Recognition of a UPF0235 protein by a nanobody

The target, UPF0235 protein KC474_07105 from an unclassified member of the Cyanobacteriota (possibly one domain of it), had the sequence: MIVVRSYKTGALLPVKVVPNSSQSCIDVPEAGDTALRVRVQAVPDKGQANTAVCRLLASVLAVPKQSVVVHRGQTSRQKQIWVSTLTPAQVLEALHAAIGGEGRLVLG

The starting nanobody had the sequence: QVQLQESGGGLVQAGGSLRLSCAASGNTSGITVVGWYRQAPGKEREFVAGINSRIGTYADSVKGRFTISRDNAKNTVYLQMNSLKPEDTAVYYCAADADSVDPPYWGQGTQVTVSS

Predicted starting complex, target first:
């Protein structure tokens, strides 16, 4: 299960980044997943991949680009992404509407 | 370049409704998210609602009362504001994020005043 939990006035979303992909997209969560798999076309240079991940998530969540930042794991494929403008419940609702995966994404 | 023009602000009694419009002109094909923000006197600008091609999202303080929608034929995004409260009093700004463009495009703002 992918656990979304509160942080300050927003939500923390665990993400696994797949850089250098043929397309930018978010995978539908699978059984046993603990992080949301995010594919980006950016090269594996962590600054470029981090920017691409945050921009894709902001677009998917319909929130400002600046409200989506890497909280932890700047140099790791496994990241905690902070969405400062939505609660965990709102993040779950938006992700379910955009990509599905009901029952795989839960409140922490 | 994108220009945003807000309209629909005004004075309304508590419990009333207003609809704000954000009309976009220029090269709008790259816009990914359009959002509404508000700023009350002495406070920082805060996110209210955003919309992409599929969904709308809302700040917790307005969820259930405000609805964001869009008319692609008119390149216009709307904010329907119902059950208005005095704490909703602010200047409301429209902003558009485009891929590869920083900072976002901003409108001039429209005043919303909710009297008790």
């Amino acid at each position: 299960m992918i656990v979304v939990r509160s942080y300050k006035t927003g939500a923390l979303l665990p993400v696994k980044v797949v850089p250098n992909s043929s397309q930018s997209c978010i995978d539908v969560p699978e059984a046993g997943d603990t992080a949301l798999r995010v594919r980006v076309q950016a090269v594996p240079d962590k600054g470029q991949a981090n920017t691409a991940v945050c921009r894709l998530l902001a677009s998917v969540l319909a929130v400002p680009k600046q409200s989506v930042v890497v909280h932890r794991g700047q140099t790791s494929r496994q990241k905690q992404i902070w969405v400062s403008t939505l609660t965990p419940a709102q993040v779950l609702e938006a992700l379910h509407a955009a990509i599905g995966g009901e029952g795989r994404l839960v409140l922490g | 370049q994108v220009q945003l023009q807000e309209s629909g602000g005004g004075l309304v009694q508590a419990g009333g409704s207003l609809r704000l419009s954000c009309a976009a002109s220029g090269n709008t094909s790259g816009i990914t998210v359009v959002g509404w923000y508000r700023q009350a006197p002495g406070k920082e600008r805060e996110f209210v609602a955003g919309i992409n091609s599929r969904i709308g999202t809302y700040a917790d303080s307005v969820k259930g009362r405000f609805t964001i929608s869009r008319d692609n034929a008119k390149n216009t995004v709307y904010l329907q504001m119902n059950s208005l409260k005095p704490e909703d009093t602010a200047v409301y700004y429209c902003a558009a994020d485009a891929d590869s463009v920083d900072p976002p495009y901003w409108g001039q703002g429209t005043q919303v005043t909710v009297s008790s």

The site comprised two neighboring stretches of the target. One ran from helical Arg55, Ser59, Val60 and Leu61 through a loop of Ala62, Val63 and Pro64 to Lys65. The other ran from loop residues Thr85 to Thr87 into a helix bearing Gln90, Glu93, Ala94, Ala97 and Ala98. The nanobody, numbered sequentially here, set CDR1, CDR2 and part of its framework against the central loop and second stretch, while CDR3 faced the target's Arg55 and Lys65. All structures and binding outcomes described here were computed, and none was measured. Each step was made on the current lead, the best design up to that point, and compared with it.

1. N52R/I55R, both in CDR2, was predicted to bind much more weakly than the starting design. The binder's Asn52 had hydrogen-bonded to the backbone of target Ser59 and Val60 and rested against Ala62, while its Ile55 had packed against target Ala94. The variant could not be placed reliably, so its contacts were unknown. Two long, charged side chains were probably a poor match for a surface of backbone and small nonpolar groups. Neither change was kept.

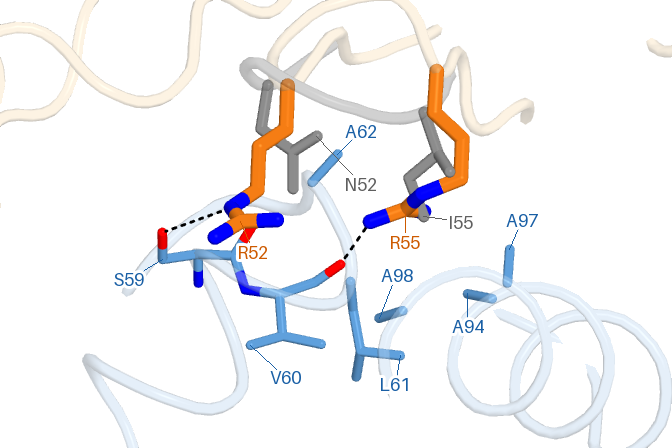
N52R and I55R near target Ser59, Val60, Ala62 and Ala94, with old side chains gray, new ones orange and target residues blue. Only one of the repeated predictions is pictured each time, with dashes for its possible hydrogen bonds; the discussion ignores those that don't recur across predictions.

2. With T57I/A98W, predicted affinity decreased sharply, and the pair was discarded. In CDR2, Thr57 had hydrogen-bonded to the backbone of target Leu61 and Ala62; isoleucine, lacking a hydroxyl, merely packed against Ala62 and Leu86. In CDR3, Trp98 kept alanine's backbone hydrogen bond to target Lys65. Around it, the binder's Ser100 and Asp102 gained backbone bonds to Lys65, Val101 lost one, and Asp102 lost its salt bridges to Arg55 and Lys65. Either the missing hydroxyl or the disturbance of CDR3 could have been responsible.

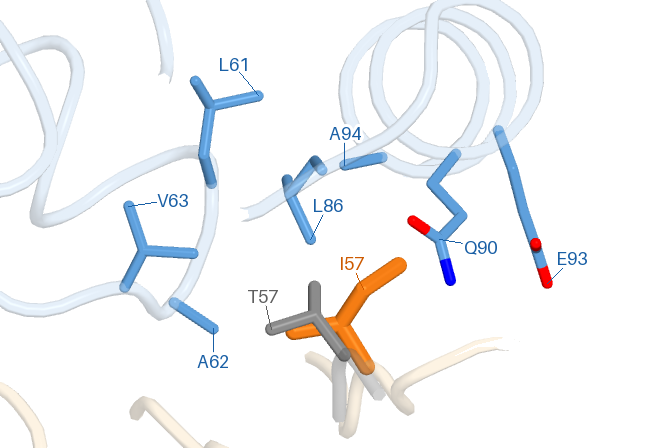
T57I beside target Leu61, Ala62 and Leu86.

3. V101P, in CDR3, was predicted to bind more tightly and became the current lead. Valine had made a backbone hydrogen bond to target Lys65, whereas proline only grazed Arg55 and Lys65. Its neighbors changed partners: Asp102 gave up both salt bridges, Asp99 formed one with target Arg55, and Ser100 gained a backbone bond to Lys65. In CDR1, Val33 added a contact with target Val63. Because proline restricts the backbone, the gain plausibly came from a more favorable loop shape.

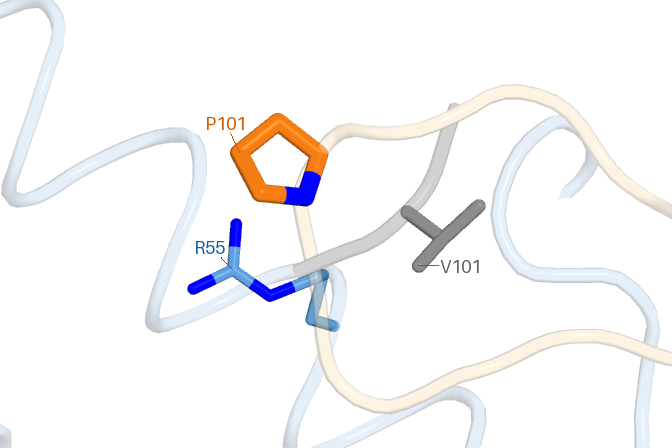
V101P near target Arg55, with the earlier binder laid onto the new pose.

4. D99Q ranked lower than the current lead and was dropped. The CDR3 aspartate's salt bridge to target Arg55 gave way to a hydrogen bond from the backbone of Gln99. Glutamine is polar but neutral, so this single change suggested that the negative charge opposite the arginine was useful.

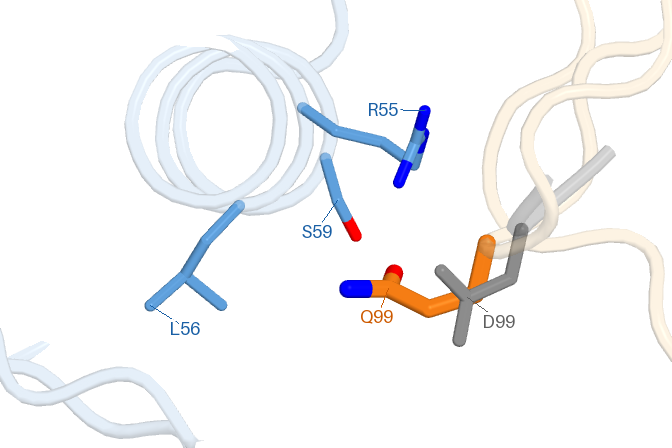
D99Q beside target Arg55, Leu56 and Ser59.

5. For G50S/N52V, predicted affinity decreased greatly, and the lead stood. In CDR2, Gly50 had lain at the edge of contact with target Ala62, and Asn52 had bonded to the backbone of Ser59 and Val60. No dependable model of the new complex emerged. A valine side chain cannot make those hydrogen bonds, and serine may have crowded the space left by glycine, but the two effects could not be separated.

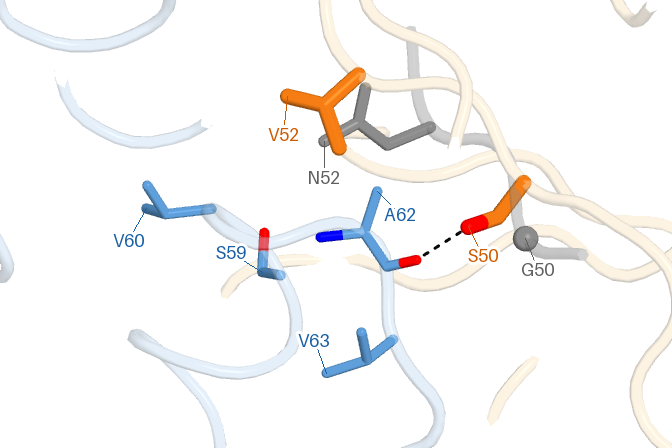
G50S and N52V near target Ser59, Val60, Ala62 and Val63.

6. The CDR3 pair D97V/S100H ranked far lower and was not retained. The binder's Asp97 had packed against target Lys65 and hydrogen-bonded to its backbone, while Ser100 had bonded to the same lysine through its own backbone. The variant's position on the target was uncertain. Valine removed both a hydrogen-bond acceptor and a negative charge from a basic patch, and histidine added bulk to the loop; either might have unsettled it.

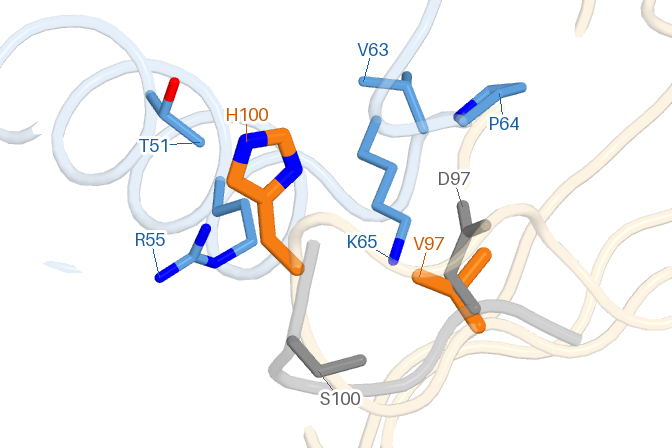
D97V and S100H near target Arg55, Pro64 and Lys65, with the variant laid onto the earlier design's pose.

7. T57Y/S100W was predicted to bind far more weakly, leaving the lead unchanged. Large aromatic rings replaced two small residues, Thr57 at the backbone of target Leu61 and Ala62, and Ser100 at Lys65. No trustworthy binding arrangement was found. Tyrosine retains a hydroxyl but carries it much farther out, so it was unlikely to reproduce threonine's bonds.

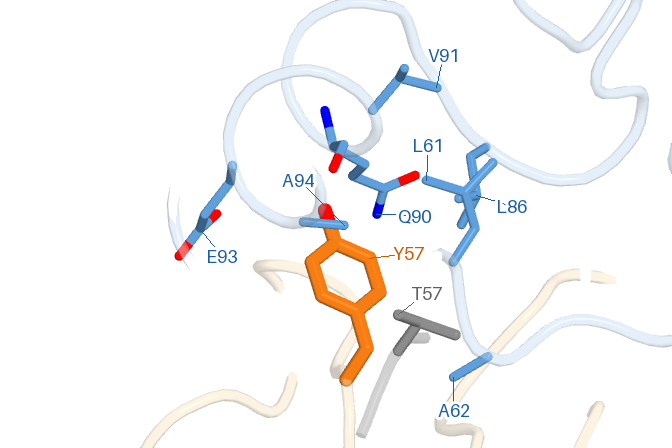
T57Y among target Leu61, Ala62, Leu86, Gln90 and Ala94.

8. N52G/D102Y ranked lower and was set aside. Gly52 only brushed target Ser59 and Ala62, without asparagine's backbone-directed hydrogen bonds. Elsewhere in CDR2, Ile55 gained packing against target Ala97, while Arg54 lost a hydrogen bond to that residue's backbone. In CDR3, Tyr102 preserved the backbone bond to target Lys65 but removed a negative charge. The loss of the asparagine amide offered a likely explanation, although the tyrosine may have contributed.

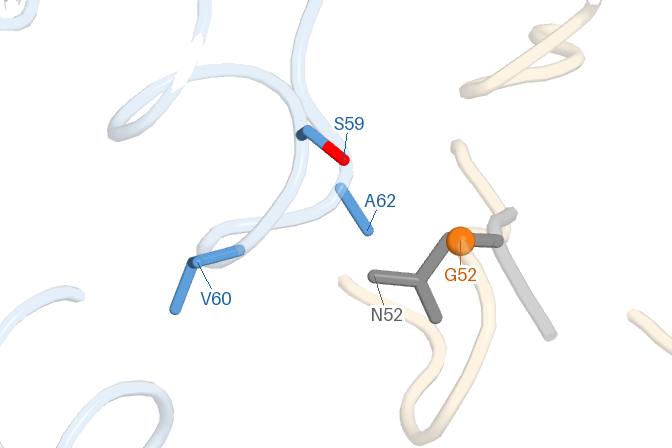
N52G facing target Ser59, Val60 and Ala62.

9. After N52R/R54I, predicted affinity decreased steeply, so neither change went forward. Besides removing Asn52, this pair took away the binder's Arg54, which had packed against target Ala98 and hydrogen-bonded to the backbone of Ala97 and Ala98. The complex could not be modelled with confidence. The result echoed step 1, which also placed a long arginine where a compact amide had met the target's backbone.

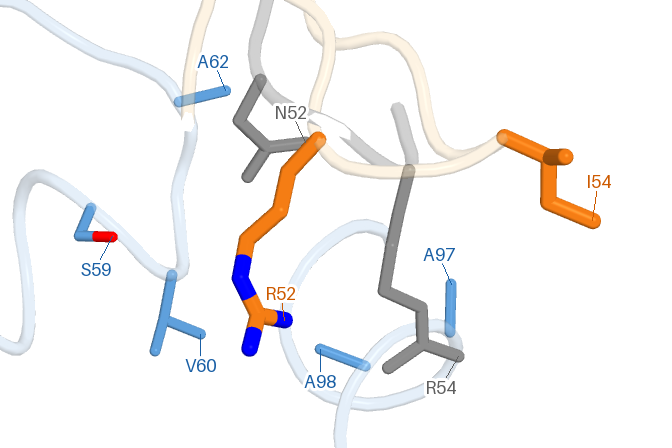
N52R and R54I near target Ser59, Val60, Ala62, Ala97 and Ala98.

10. G50I/I51M, in CDR2, ranked much lower and was discarded. Both original residues had made only marginal contact with target Ala62, and the variant yielded no reliable placement. Those contacts did little to explain so large a decline. As in step 5, a side chain at position 50 may have obstructed the close approach of the target's loop; methionine could also have altered packing within the nanobody.

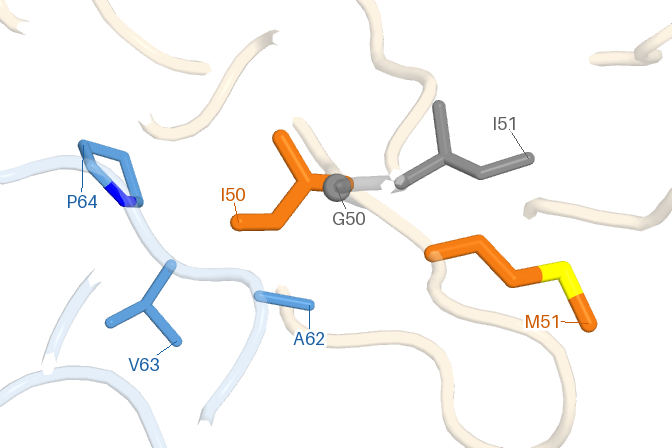
G50I and I51M beside target Ala62, Val63 and Pro64.

11. S100Y/P101E was predicted to bind more weakly and was not adopted. The backbone hydrogen bond at binder position 100 moved from target Lys65 to Arg55. Glu101 made only glancing contact with Arg55 and formed no salt bridge. Meanwhile, the binder's Ala98 lost its backbone bond to Lys65, and Asp99 lost its bridge to Arg55. An extra acid near the basic patch evidently did not make up for the disruption of CDR3.

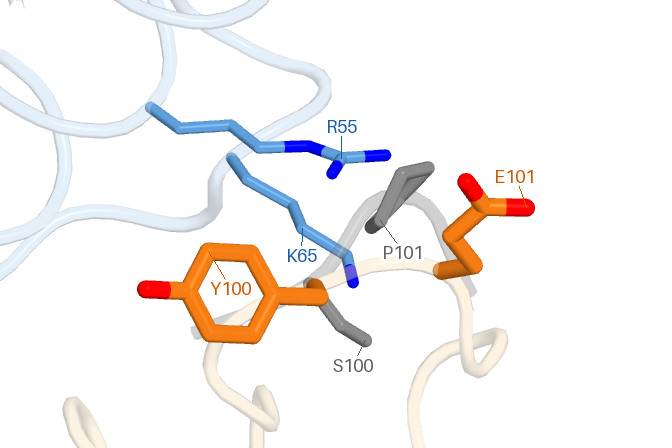
S100Y and P101E near target Arg55 and Lys65.

12. With T57S/D97E, predicted affinity increased, and both changes joined Pro101 in the current lead. Ser57 kept the hydrogen bond to the backbone of target Leu61 and now packed against Ala62 instead of bonding to it. Glu97 preserved aspartate's packing and hydrogen bond with target Lys65 and added a salt bridge, presumably through its extra methylene of reach. The binder's Val33 lost contact with Val63. The new bridge was an attractive explanation, but neither change was tested alone.

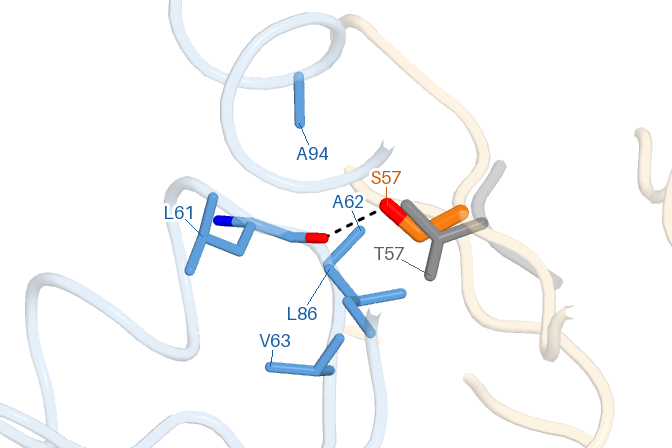
T57S beside target Leu61, Ala62 and Val63.

13. R54I ranked about level with the current lead, which therefore kept its arginine. That CDR2 residue had packed against target Ala98 and hydrogen-bonded to its backbone. Isoleucine scarcely reached target Ala97, while the neighboring binder Ile55 gained packing against Leu61. The arginine's contacts thus appeared dispensable or readily offset. Although the lead had since changed, this pointed to N52R as the likelier cause of the decline in step 9.

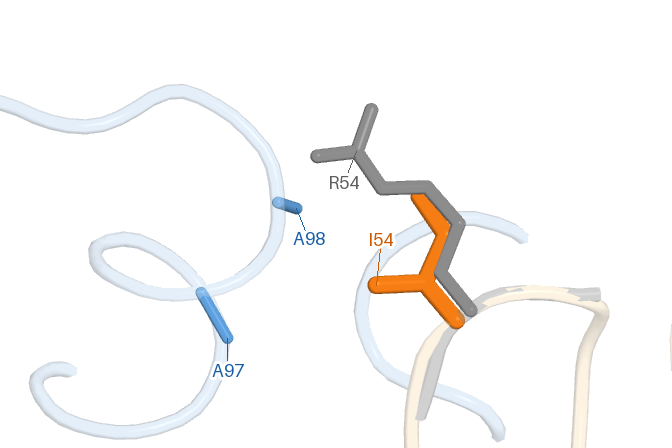
R54I near target Ala97 and Ala98.

14. S57F/S100E was predicted to bind much more weakly and was dropped. Phe57 exchanged serine's hydrogen bond to target Leu61 for packing against Val63, Pro64, Thr85 and Leu86, and the nanobody shifted on the target. Its framework residues Tyr37 and Phe47 lost contact with Pro64 and Val63, respectively. Its Val33 left Ser59 for Val63 and Pro64, and Asn52 gained a bond to the Ala62 backbone. In CDR3, Glu100 only skimmed target Lys65, without serine's backbone bond. The ring may have made room for itself by displacing the binder, though the glutamate's share was unknown.

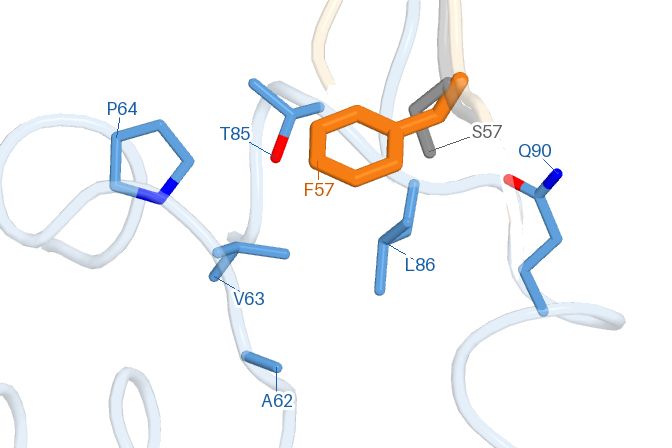
S57F near target Val63, Pro64, Thr85 and Leu86, with the earlier binder laid onto the new pose.

15. T32Y, in CDR1, ranked lower and was not kept. Threonine had hardly reached target Ser59, whereas tyrosine packed against it. The contacts did not explain the decline, but they showed that added contact need not raise predicted affinity.

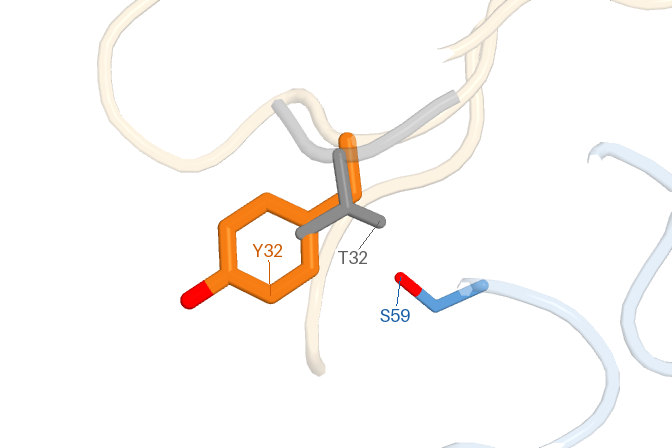
T32Y beside target Ser59.

16. For I55V/D102Y, predicted affinity decreased, and the lead was retained. In CDR2, the shorter valine lost isoleucine's packing against target Ala94 and lay only loosely against Val60, Ala62 and Ala97. Tyr102 again kept the backbone bond to target Lys65. Poorer nonpolar filling could have accounted for the result, as could the loss of negative charge from CDR3, a feature shared with step 8.

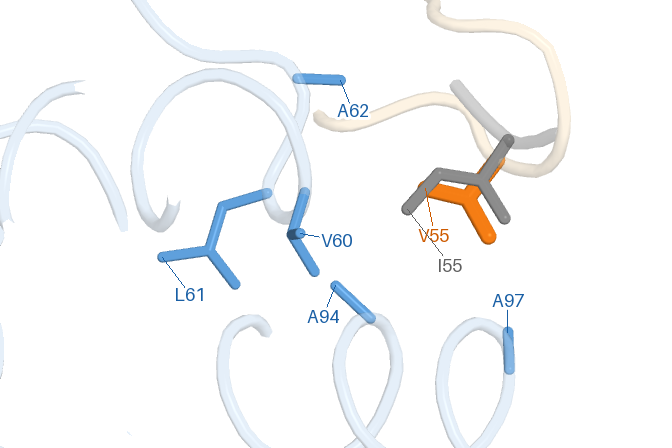
I55V among target Val60, Ala62, Ala94 and Ala97.

The best design overall was the lead from step 12, carrying T57S/D97E/V101P. It was predicted to bind far more tightly than the starting nanobody, and its interface was modelled with moderate confidence.

Its sequence was: QVQLQESGGGLVQAGGSLRLSCAASGNTSGITVVGWYRQAPGKEREFVAGINSRIGSYADSVKGRFTISRDNAKNTVYLQMNSLKPEDTAVYYCAAEADSPDPPYWGQGTQVTVSS

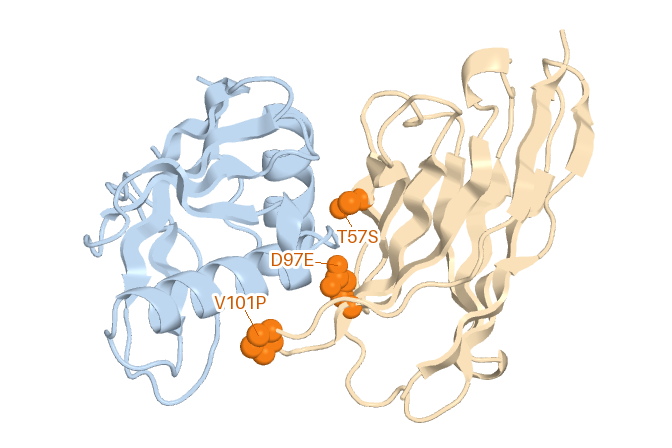
The whole final complex, with the target pale blue, the binder pale orange and the side chains that differ from the start as orange spheres.

Against this target, the predictions favored compact polar side chains where CDR2 met exposed backbone: Asn52 opposite target Ser59 and Val60, and a small hydroxyl-bearing residue at position 57 opposite Leu61. Nonpolar packing surrounded these bonds, with binder Val33 on Ala62, Tyr37 and Phe47 on Pro64, and Ile55 on Ala94. Nearby, binder Tyr58, Asp60 and Lys63 met target Gln90, Thr87 and Glu93, although these framework and CDR2 positions were never varied. At the basic patch, the predictions favored well-placed acids, Glu97 for target Lys65 and Asp99 for Arg55, in a CDR3 containing Pro101 and bonding to Lys65 through the backbone of positions 98, 100 and 102. Binder position 54 tolerated isoleucine. The predictions disfavored neutralizing Asp99 and placing tyrosine at position 32. They also disfavored every variant that replaced Gly50 or Asn52, shortened Ile55, enlarged position 57 or 100, or put tyrosine at 102, though those changes were seen only in pairs.